# Tuning a nanobody against a Streptococcus suis DNA alkylation repair protein

A protein surface that mixes oily side chains with polar ones poses a chemical problem: a binder must cover the former while repaying the latter for any water it displaces. Here that surface is formed by helices and loops of a DNA alkylation repair protein from Streptococcus suis, and the binder is a nanobody.

Target sequence: MTELNTILTQLQAASHAGTLKRYEKIGETKPYYGVPMGAISGIAKAYKNRLDLFAPLWQTGVLEAQYLAIQIAKNKPDQLPQADLENCLNEQISVNVLDKLASIILSKRKDSRVWEEDLLAKDQAIFQRLGWFLRAKYFVG

Starting nanobody: QVQLQESGGGLVQAGGSLRLSCAASGSTDTFDSMGWYRQAPGKQREFVAISVFEHIFYAGSVKGRFTISRDNAKNTVYLQMNSLEPEDTAVYYCNVRSGGRQYWGQGTQVTVSA

Predicted complex (target, then binder):
């Protein structure tokens, strides 16, 4: 709990006026600090492979915390518990965040084809989109 | 087992104000996150305002008009809604989070007439 708040404070401190203006201009509908991706990647280095932080960060609902969770786990995609990944699939999550989850994590897992099939079978278009993304990535290569 | 009790919804004319409350019970420690979402007919549920620890976020459409606050001693989150517009008409849902678990209230109707 206190570590999670410390990480959020680090994200807030990395807020950048240009990134804030960009999110305001595009009308971003999810909570955000306005942190550039490079700064998120920099913060992730201190928490490399801390897979125990993935679920707590993701569940904050804050855009940059979810990007950070993905960056923390990017080198060990198969070691993220399936339950943690299943809990990522909800309709309140930004499509851009879900696309990063698919490209950086799901597509790199040994069970990527199972995830593809499961996502395509969902009723919700947002998850079917992820399934199609995984299928396209598999065939393109 | 966490139970959420929303209150404060109702019918109000445009320009009016409402204050929503959501009390959480069920013998949990403090919540990491407490906040409000809303869902209008035919639309997806959308974020309105959340408090994650001391970090507060507002949706752009309500910023400056709505104020979230929380009383951790009572495990209660509030939403002061000022300058209400017909576009704010929706079911408002309380959401709280602790220990990786997320809980939703049953929702309270807010209706803003022209």
């Amino acid at each position: 709990m206190t570590e999670l708040n410390t990480i959020l404070t680090q994200l807030q401190a990395a807020s950048h006026a240009g990134t804030l203006k960009r999110y305001e201009k595009i009308g971003e509908t999810k909570p955000y600090y306005g942190v550039p991706m490079g700064a998120i990647s920099g913060i992730a280095k201190a928490y490399k492979n801390r897979l125990d932080l993935f679920a707590p960060l993701w569940q904050t609902g804050v855009l940059e915390a979810q990007y950070l969770a993905i960056q923390i786990a990017k080198n060990k995609p198969d070691q993220l518990p399936q339950a943690d990944l299943e809990n990522c699939l909800n309709e309140q999550i930004s499509v851009n965040v879900l696309d990063k989850l698919a490209s950086i994590i799901l597509s790199k897992r040994k069970d990527s084809r199972v995830w593809e099939e499961d996502l395509l079978a969902k009723d919700q278009a947002i998850f079917q989109r992820l399934g199609w993304f995984l299928r396209a990535k598999y065939f393109v290569g | 087992q966490v139970q959420l009790q929303e209150s404060g919804g109702g019918l109000v004319q445009a320009g009016g104000s409402l204050r929503l409350s959501c009390a959480a019970s069920g013998s949990t420690d403090t919540f990491d996150s407490m906040g409000w979402y809303r869902q209008a007919p035919g639309k997806q549920r959308e974020f309105v305002a959340i408090s994650v620890f001391e970090h507060i976020f507002y949706a752009g459409s309500v910023k400056g008009r709505f104020t979230i606050s929380r009383d951790n001693a009572k495990n209660t989150v509030y939403l002061q809604m000022n300058s209400l517009e017909p576009e704010d008409t929706a079911v408002y849902y309380c959401n709280v989070r602790s220990g990786g678990r997320q809980y939703w209230g049953q929702g309270t109707q807010v209706t803003v007439s022209a």

All structures and effects come from comparing computed models of the complex, and none is measured. Numbering is sequential along each chain, with no antibody scheme applied. Every mutation is made in the nanobody, on the best design so far, called the baseline.

1. Lysine goes in place of Arg97, a CDR3 residue that rests against the target's Gln59 and hydrogen-bonds to its backbone. Predicted affinity is higher than the baseline's. Lysine keeps the hydrogen bond with less side-chain contact, which does not by itself explain the gain. Lys97 is carried forward.

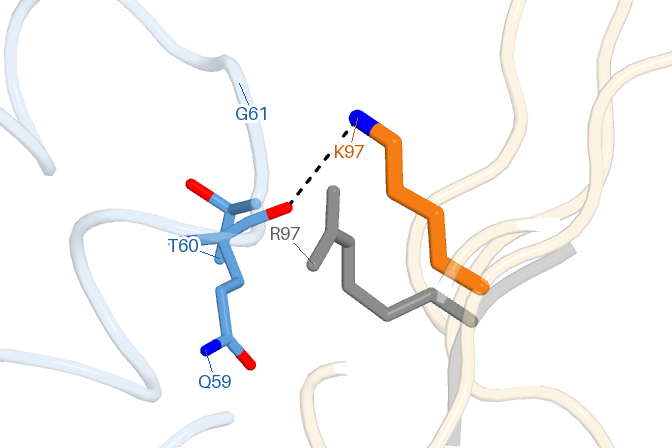
Lysine in place of Arg97 near target Gln59, Thr60 and Gly61, with the old side chain gray, the new one orange and the target blue. Dashes in these pictures mark polar contacts in a single prediction; the description keeps to bonds found in a majority of the models.

2. Leucine replaces Glu54 in CDR2, whose carboxylate hydrogen-bonds to the target's Asn5. The computed verdict is reduced binding. Leucine makes no lasting contact. The cost could lie in the lost bond or in a bulky, oily group left without a partner. Glu54 stays.

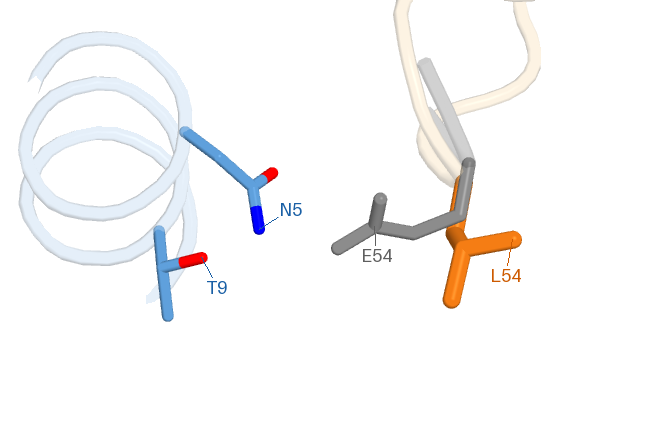
Leucine in place of Glu54, with target Asn5 and Thr9.

3. Tyrosines go in place of Phe53 and Phe57 in CDR2. Phe53 touches the target's Met1, Leu4, Asn5 and Leu8, while Phe57 lies against its Pro31, Tyr32, Tyr33 and Val62. The prediction is strongly unfavorable, and the model finds no reliable binding arrangement. Each ring gains only a hydroxyl, but this pair cannot show which is responsible. Both are dropped.

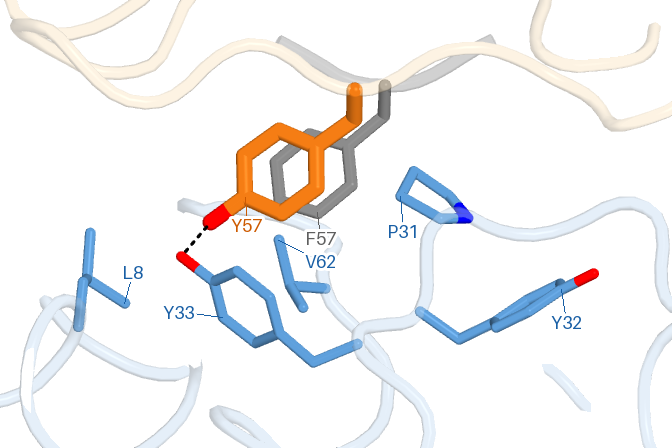
Tyrosine in place of Phe57, with target Leu8, Pro31, Tyr32, Tyr33 and Val62.

4. Valine replaces Asp32 in CDR1, which grazes the target's Met1, and leucine replaces Gly99 in CDR3, which has no regular contact. Predicted affinity is essentially unchanged. Both new side chains reach Met1, and Leu99 also meets the target's Pro56, but Lys97 loses its hydrogen bond. Gains and loss may cancel, and the baseline stands.

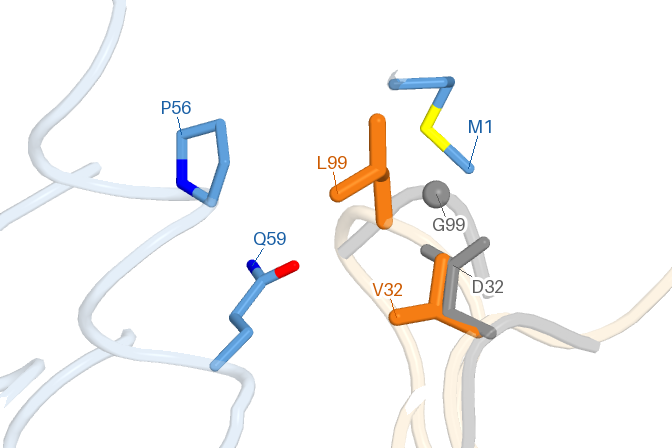
Leucine in place of Gly99 and valine in place of Asp32, with target Met1, Pro56 and Gln59.

5. Isoleucine goes in place of His55 in CDR2. The histidine hydrogen-bonds to the target's Asn5 and Tyr33 and presses against Leu8, Thr9, Gln12 and Tyr33. Modelled binding is far weaker than in the baseline, with no dependable placement of the nanobody. Isoleucine has neither a flat ring nor polar side-chain atoms, and this spot probably needs that polarity in a fitting shape. His55 stays.

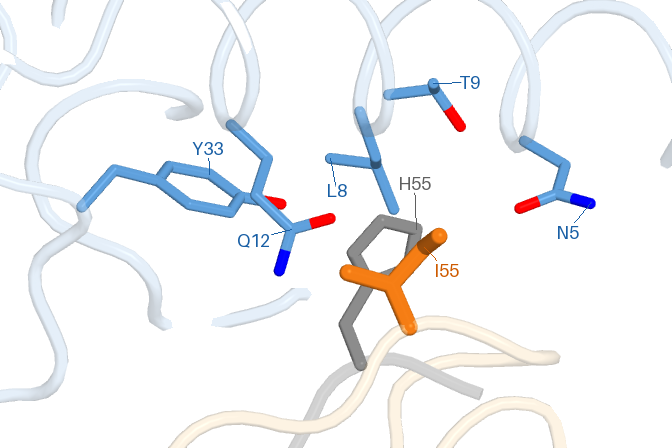
Isoleucine in place of His55, with target Asn5, Leu8, Thr9, Gln12 and Tyr33.

6. Tyrosine alone replaces Phe57, the ring against the target's Pro31, Tyr32, Tyr33 and Val62. Predicted affinity is far lower, and the complex cannot be modelled with confidence. This mutation is therefore enough to account for variant 3. The patch likely has little room for a hydroxyl at the ring's tip, and Phe57 is kept.

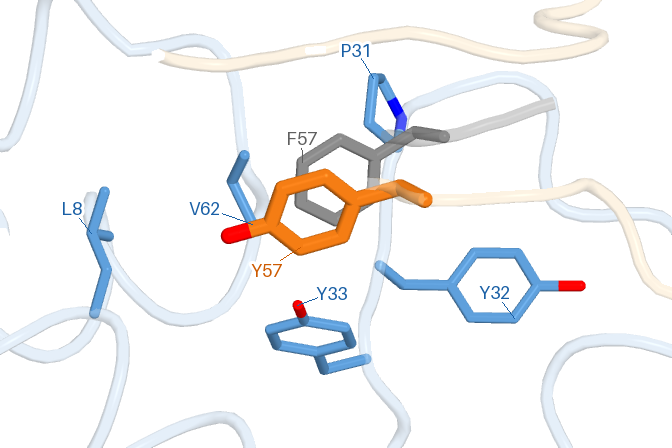
Tyrosine in place of Phe57, among target Leu8, Pro31, Tyr32, Tyr33 and Val62.

7. Serine replaces Val52, a CDR2 residue touching the target's Leu8 and Thr60, and tyrosine replaces His55, which bonds to its Asn5 and Tyr33. The computed verdict is greatly reduced binding, without a trustworthy model of the complex. Serine gives up nonpolar surface and tyrosine is longer than histidine, so either could be the cause. Neither is retained.

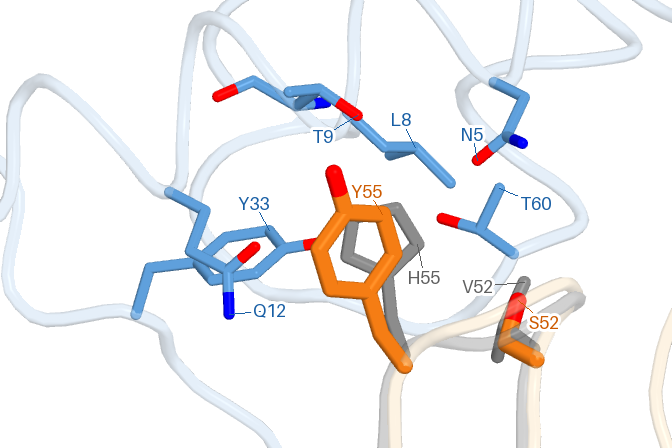
Serine in place of Val52 and tyrosine in place of His55, laid onto the baseline's pose, with target Asn5, Leu8, Thr9, Gln12, Tyr33 and Thr60.

8. Leucine goes in place of Asp32, which only brushes the target's Met1, and lysine in place of Ile50, a CDR2 residue against its Pro31. The predicted effect is neutral. Leu32 touches the target's Gln59, while Lys50 trades the proline contact for a hydrogen bond to the backbone of Thr60. The exchange appears about even, and the baseline stands.

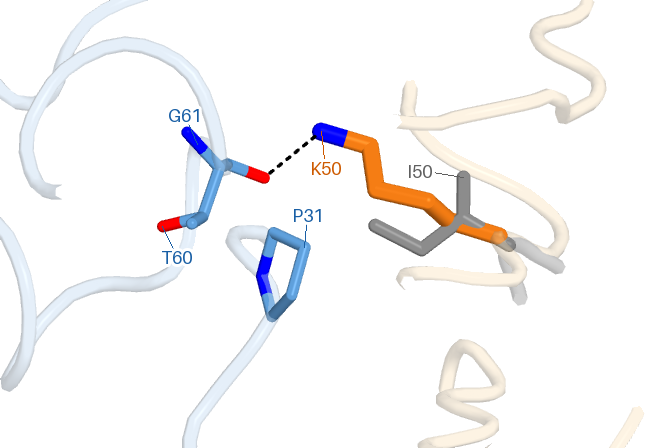
Lysine in place of Ile50, with target Pro31, Thr60 and Gly61.

9. Isoleucine replaces Val52, which sits against the target's Leu8 and Thr60. Predicted affinity improves. Isoleucine keeps both partners, although the nanobody's Ile50 loses contact with Pro31. One extra carbon on the same branched shape plausibly fills the space more snugly. Ile52 joins the baseline.

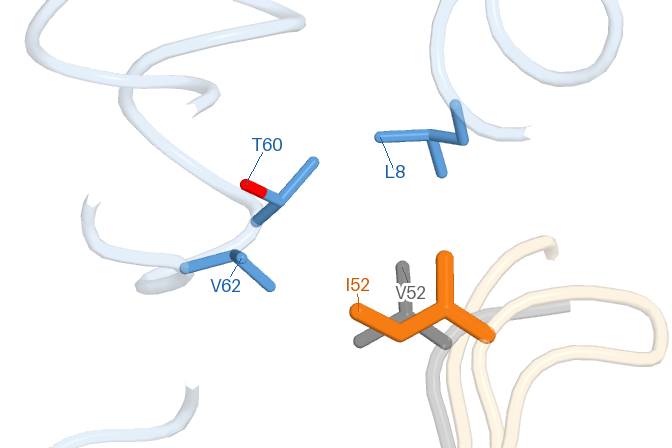
Isoleucine in place of Val52, with target Leu8, Thr60 and Val62.

10. Isoleucine goes in place of Phe53, whose ring covers the target's helical Leu4, Asn5 and Leu8. Modelled binding is weaker than in the baseline. Isoleucine still meets Leu4 and Asn5 but misses Leu8, suggesting that reach matters here as well as hydrophobicity. Phe53 stays.

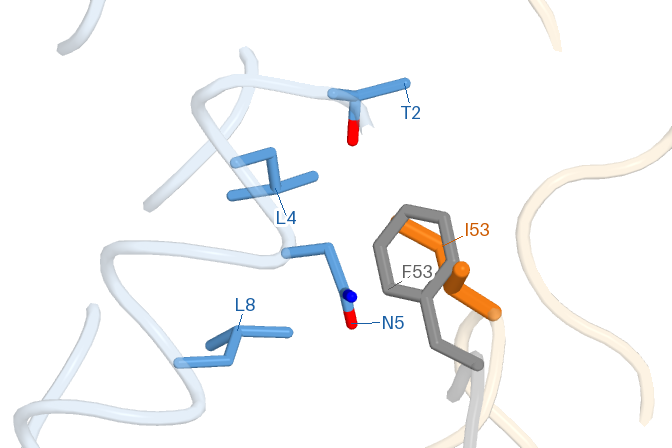
Isoleucine in place of Phe53, with target Thr2, Leu4, Asn5 and Leu8.

11. Alanine replaces Phe53 on that same helix, and aspartate replaces Gly100, a CDR3 residue that skims the target's Gln59. Predicted affinity is lower. Both new residues make only marginal contact. The nanobody's Ile52 leaves Leu8, and its Glu54 and His55 lose their bonds to Asn5, while its framework gains contacts with the target's Thr29 and Tyr32. Losing the ring may let the binder shift, though aspartate could contribute. Both mutations are discarded.

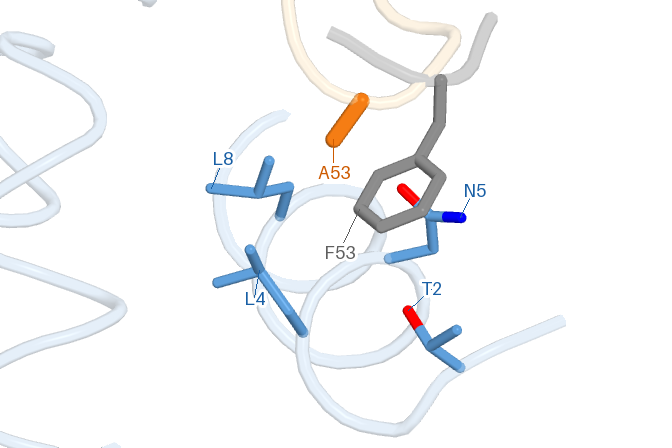
Alanine in place of Phe53, with target Thr2, Leu4, Asn5 and Leu8.

12. Glutamate goes in place of Ile52, which contacts the target's Leu8 and Thr60. The computed verdict is sharply reduced binding. Glutamate keeps Thr60 but loses Leu8, and a new bond from the nanobody's Lys97 to the Thr60 backbone does not compensate. A charge is probably costly in this nonpolar niche. Ile52 remains.

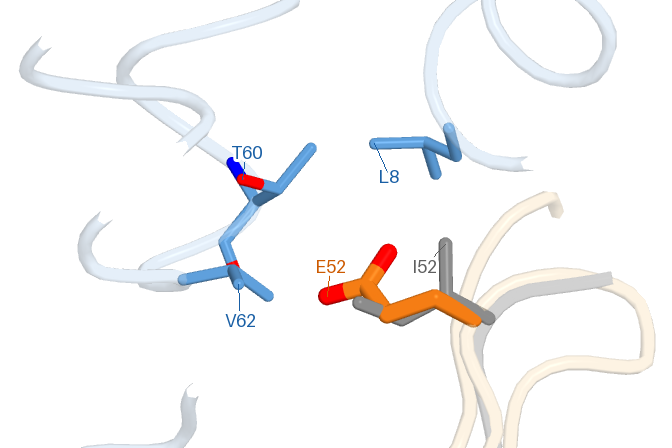
Glutamate in place of Ile52, with target Leu8, Thr60 and Val62.

13. In CDR3, tyrosine replaces Ser98, which has no persistent target contact, and leucine replaces Gly100, which skims the target's Gln59. The prediction is favorable. Leu100 settles against the target's Ala55 and Pro56, and its backbone hydrogen-bonds to Gln59, while Tyr98 finds no regular partner. Covering that small nonpolar patch is the likelier explanation, but the two mutations are not separated. Both are carried forward.

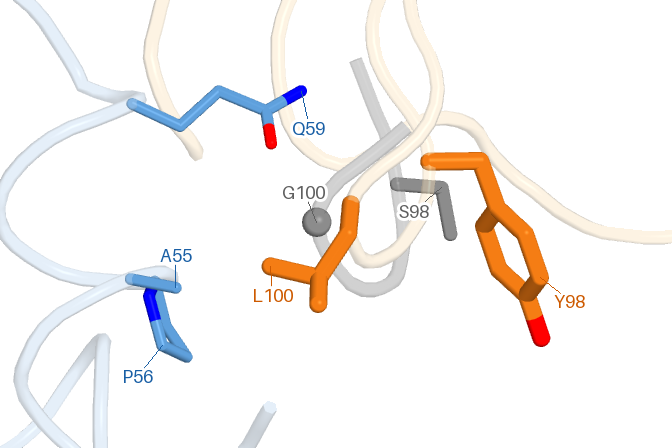
Tyrosine in place of Ser98 and leucine in place of Gly100, with target Ala55, Pro56 and Gln59.

14. Tyrosine alone replaces His55, which now hydrogen-bonds to the target's Asn5, Thr9, Gln12 and Tyr33 and also touches Leu8. Predicted affinity is greatly reduced. Tyrosine still lies against Leu8, Gln12 and Tyr33 but bonds only to Thr9. A ring alone seems insufficient: histidine's compact ring with its nitrogens appears to match the surrounding polar groups. His55 is kept.

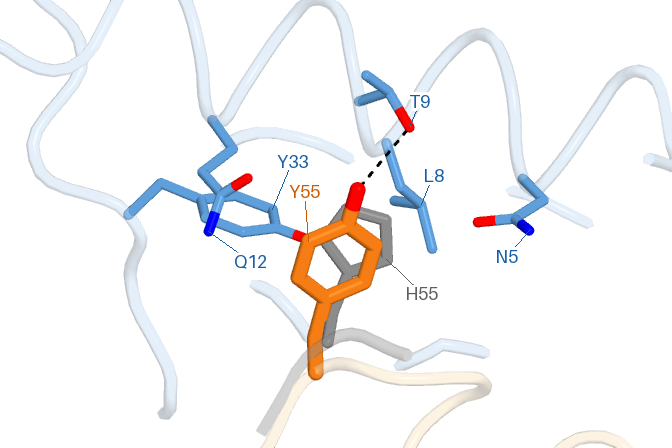
Tyrosine in place of His55, with target Asn5, Leu8, Thr9, Gln12 and Tyr33.

15. Asparagine goes in place of Gly99, which lightly touches the target's Gln59. Modelled binding is about as strong as in the baseline. Asparagine makes no sustained contact, so it presumably faces solvent at little cost. Gly99 stays.

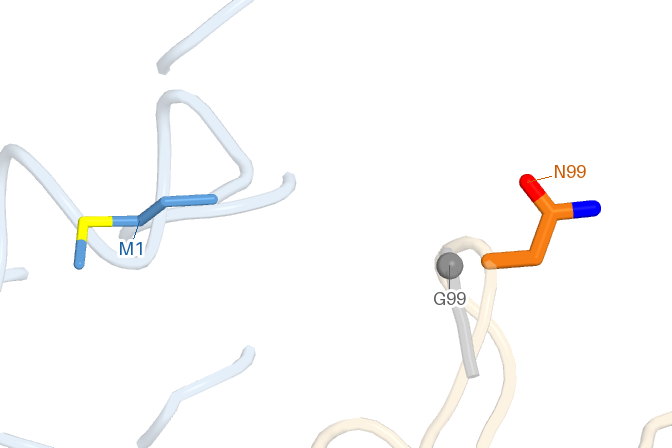
Asparagine in place of Gly99, with target Met1.

16. Alanine replaces Glu54, the hydrogen-bond partner of the target's Asn5. Predicted affinity is similar, although alanine has no stable contact. The bond thus looks dispensable, and the loss in variant 2 may reflect leucine itself or the earlier baseline. Glu54 is retained.

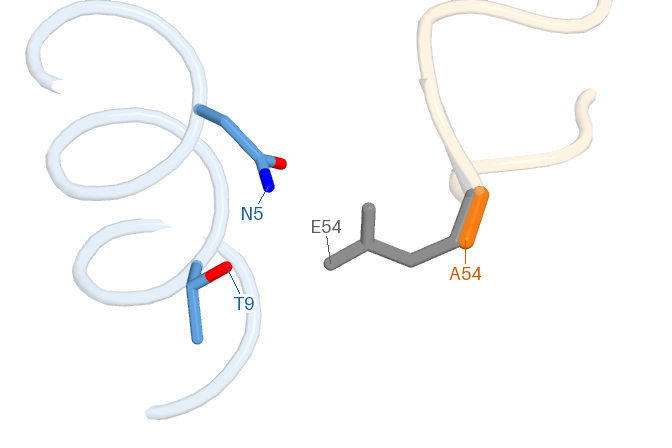
Alanine in place of Glu54, with target Asn5 and Thr9.

17. Tyrosine alone goes in place of Phe53, over the target's Leu4, Asn5 and Leu8. The computed verdict is essentially unchanged binding. Tyrosine keeps all these partners, so this position, unlike 57, seems to have room for a hydroxyl. With nothing gained, Phe53 stays.

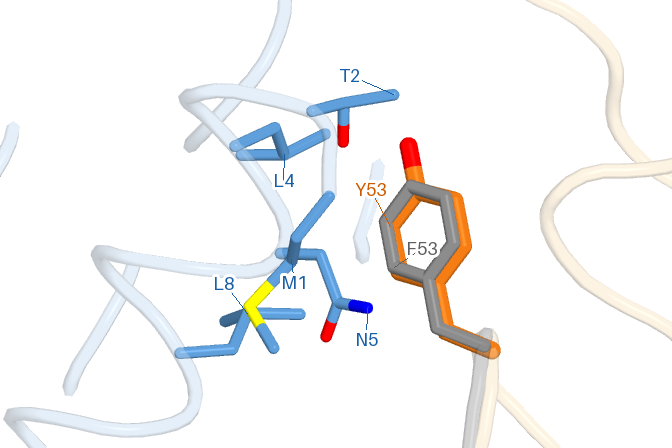
Tyrosine in place of Phe53, with target Met1, Thr2, Leu4, Asn5 and Leu8.

18. Isoleucine replaces Phe53 on the target's Leu4, Asn5 and Leu8, and tyrosine replaces Phe57 on its Pro31, Tyr32, Tyr33 and Val62. The prediction is strongly unfavorable. Ile53 meets only Met1 and Leu4. Tyr57 bonds to Tyr33 but leaves Pro31 and Tyr32, and the nanobody's His55 loses Tyr33 and its packing against Gln12. New framework contacts with the target's Thr29 and Tyr32 suggest a shifted binder. Each mutation was unfavorable alone, and neither is kept.

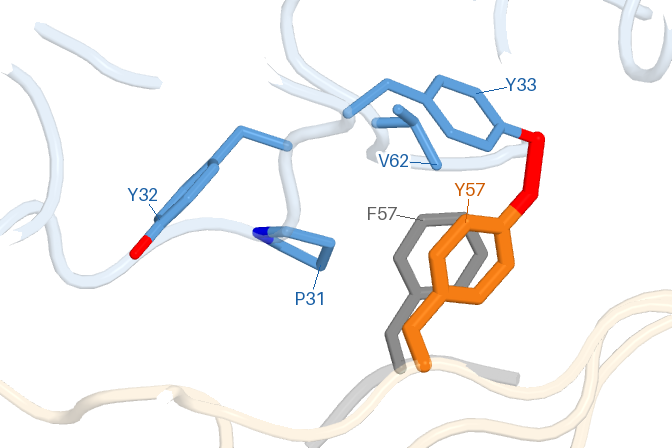
Tyrosine in place of Phe57, with target Pro31, Tyr32, Tyr33 and Val62.

The best design is variant 13, which carries Ile52, Lys97, Tyr98 and Leu100. It is predicted to bind far better than the starting nanobody, with a confidently modelled interface.

Final nanobody: QVQLQESGGGLVQAGGSLRLSCAASGSTDTFDSMGWYRQAPGKQREFVAISIFEHIFYAGSVKGRFTISRDNAKNTVYLQMNSLEPEDTAVYYCNVKYGLRQYWGQGTQVTVSA

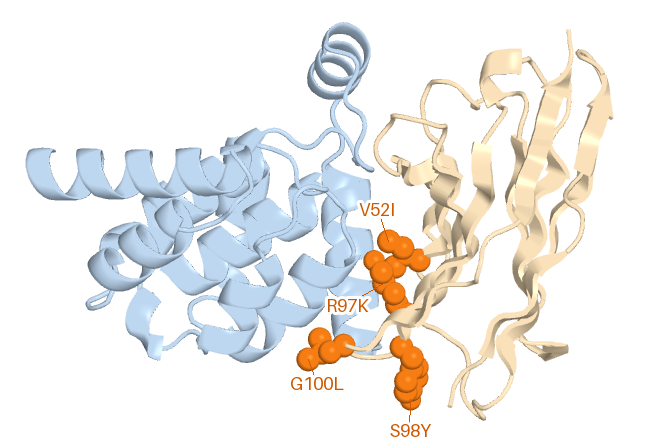
The final complex, with the target pale blue, the nanobody pale orange and side chains that differ from the start as orange spheres.

The predictions favor a binder anchored by CDR2. They call for histidine at 55 among the target's Asn5, Thr9, Gln12 and Tyr33, and phenylalanine at 57 against its Pro31, Tyr32, Tyr33 and Val62. Position 53 does best with an aromatic ring spanning target Leu4 to Leu8, and position 52 with a branched hydrophobe, preferably isoleucine, against Leu8 and Thr60. Framework Phe47 adds contact with target Lys30 and Pro31.

In CDR3, the models favor lysine at 97, bonded to the target's Gln59 backbone, and leucine at 100 over its Ala55 and Pro56, the latter tested only alongside Tyr98. Positions 32, 50 and 99 appear more forgiving, and 54 accepts alanine. The changes to avoid are a negative charge at 52, a smaller aliphatic side chain at 53, leucine at 54, isoleucine or tyrosine at 55, and a hydroxyl on the ring at 57.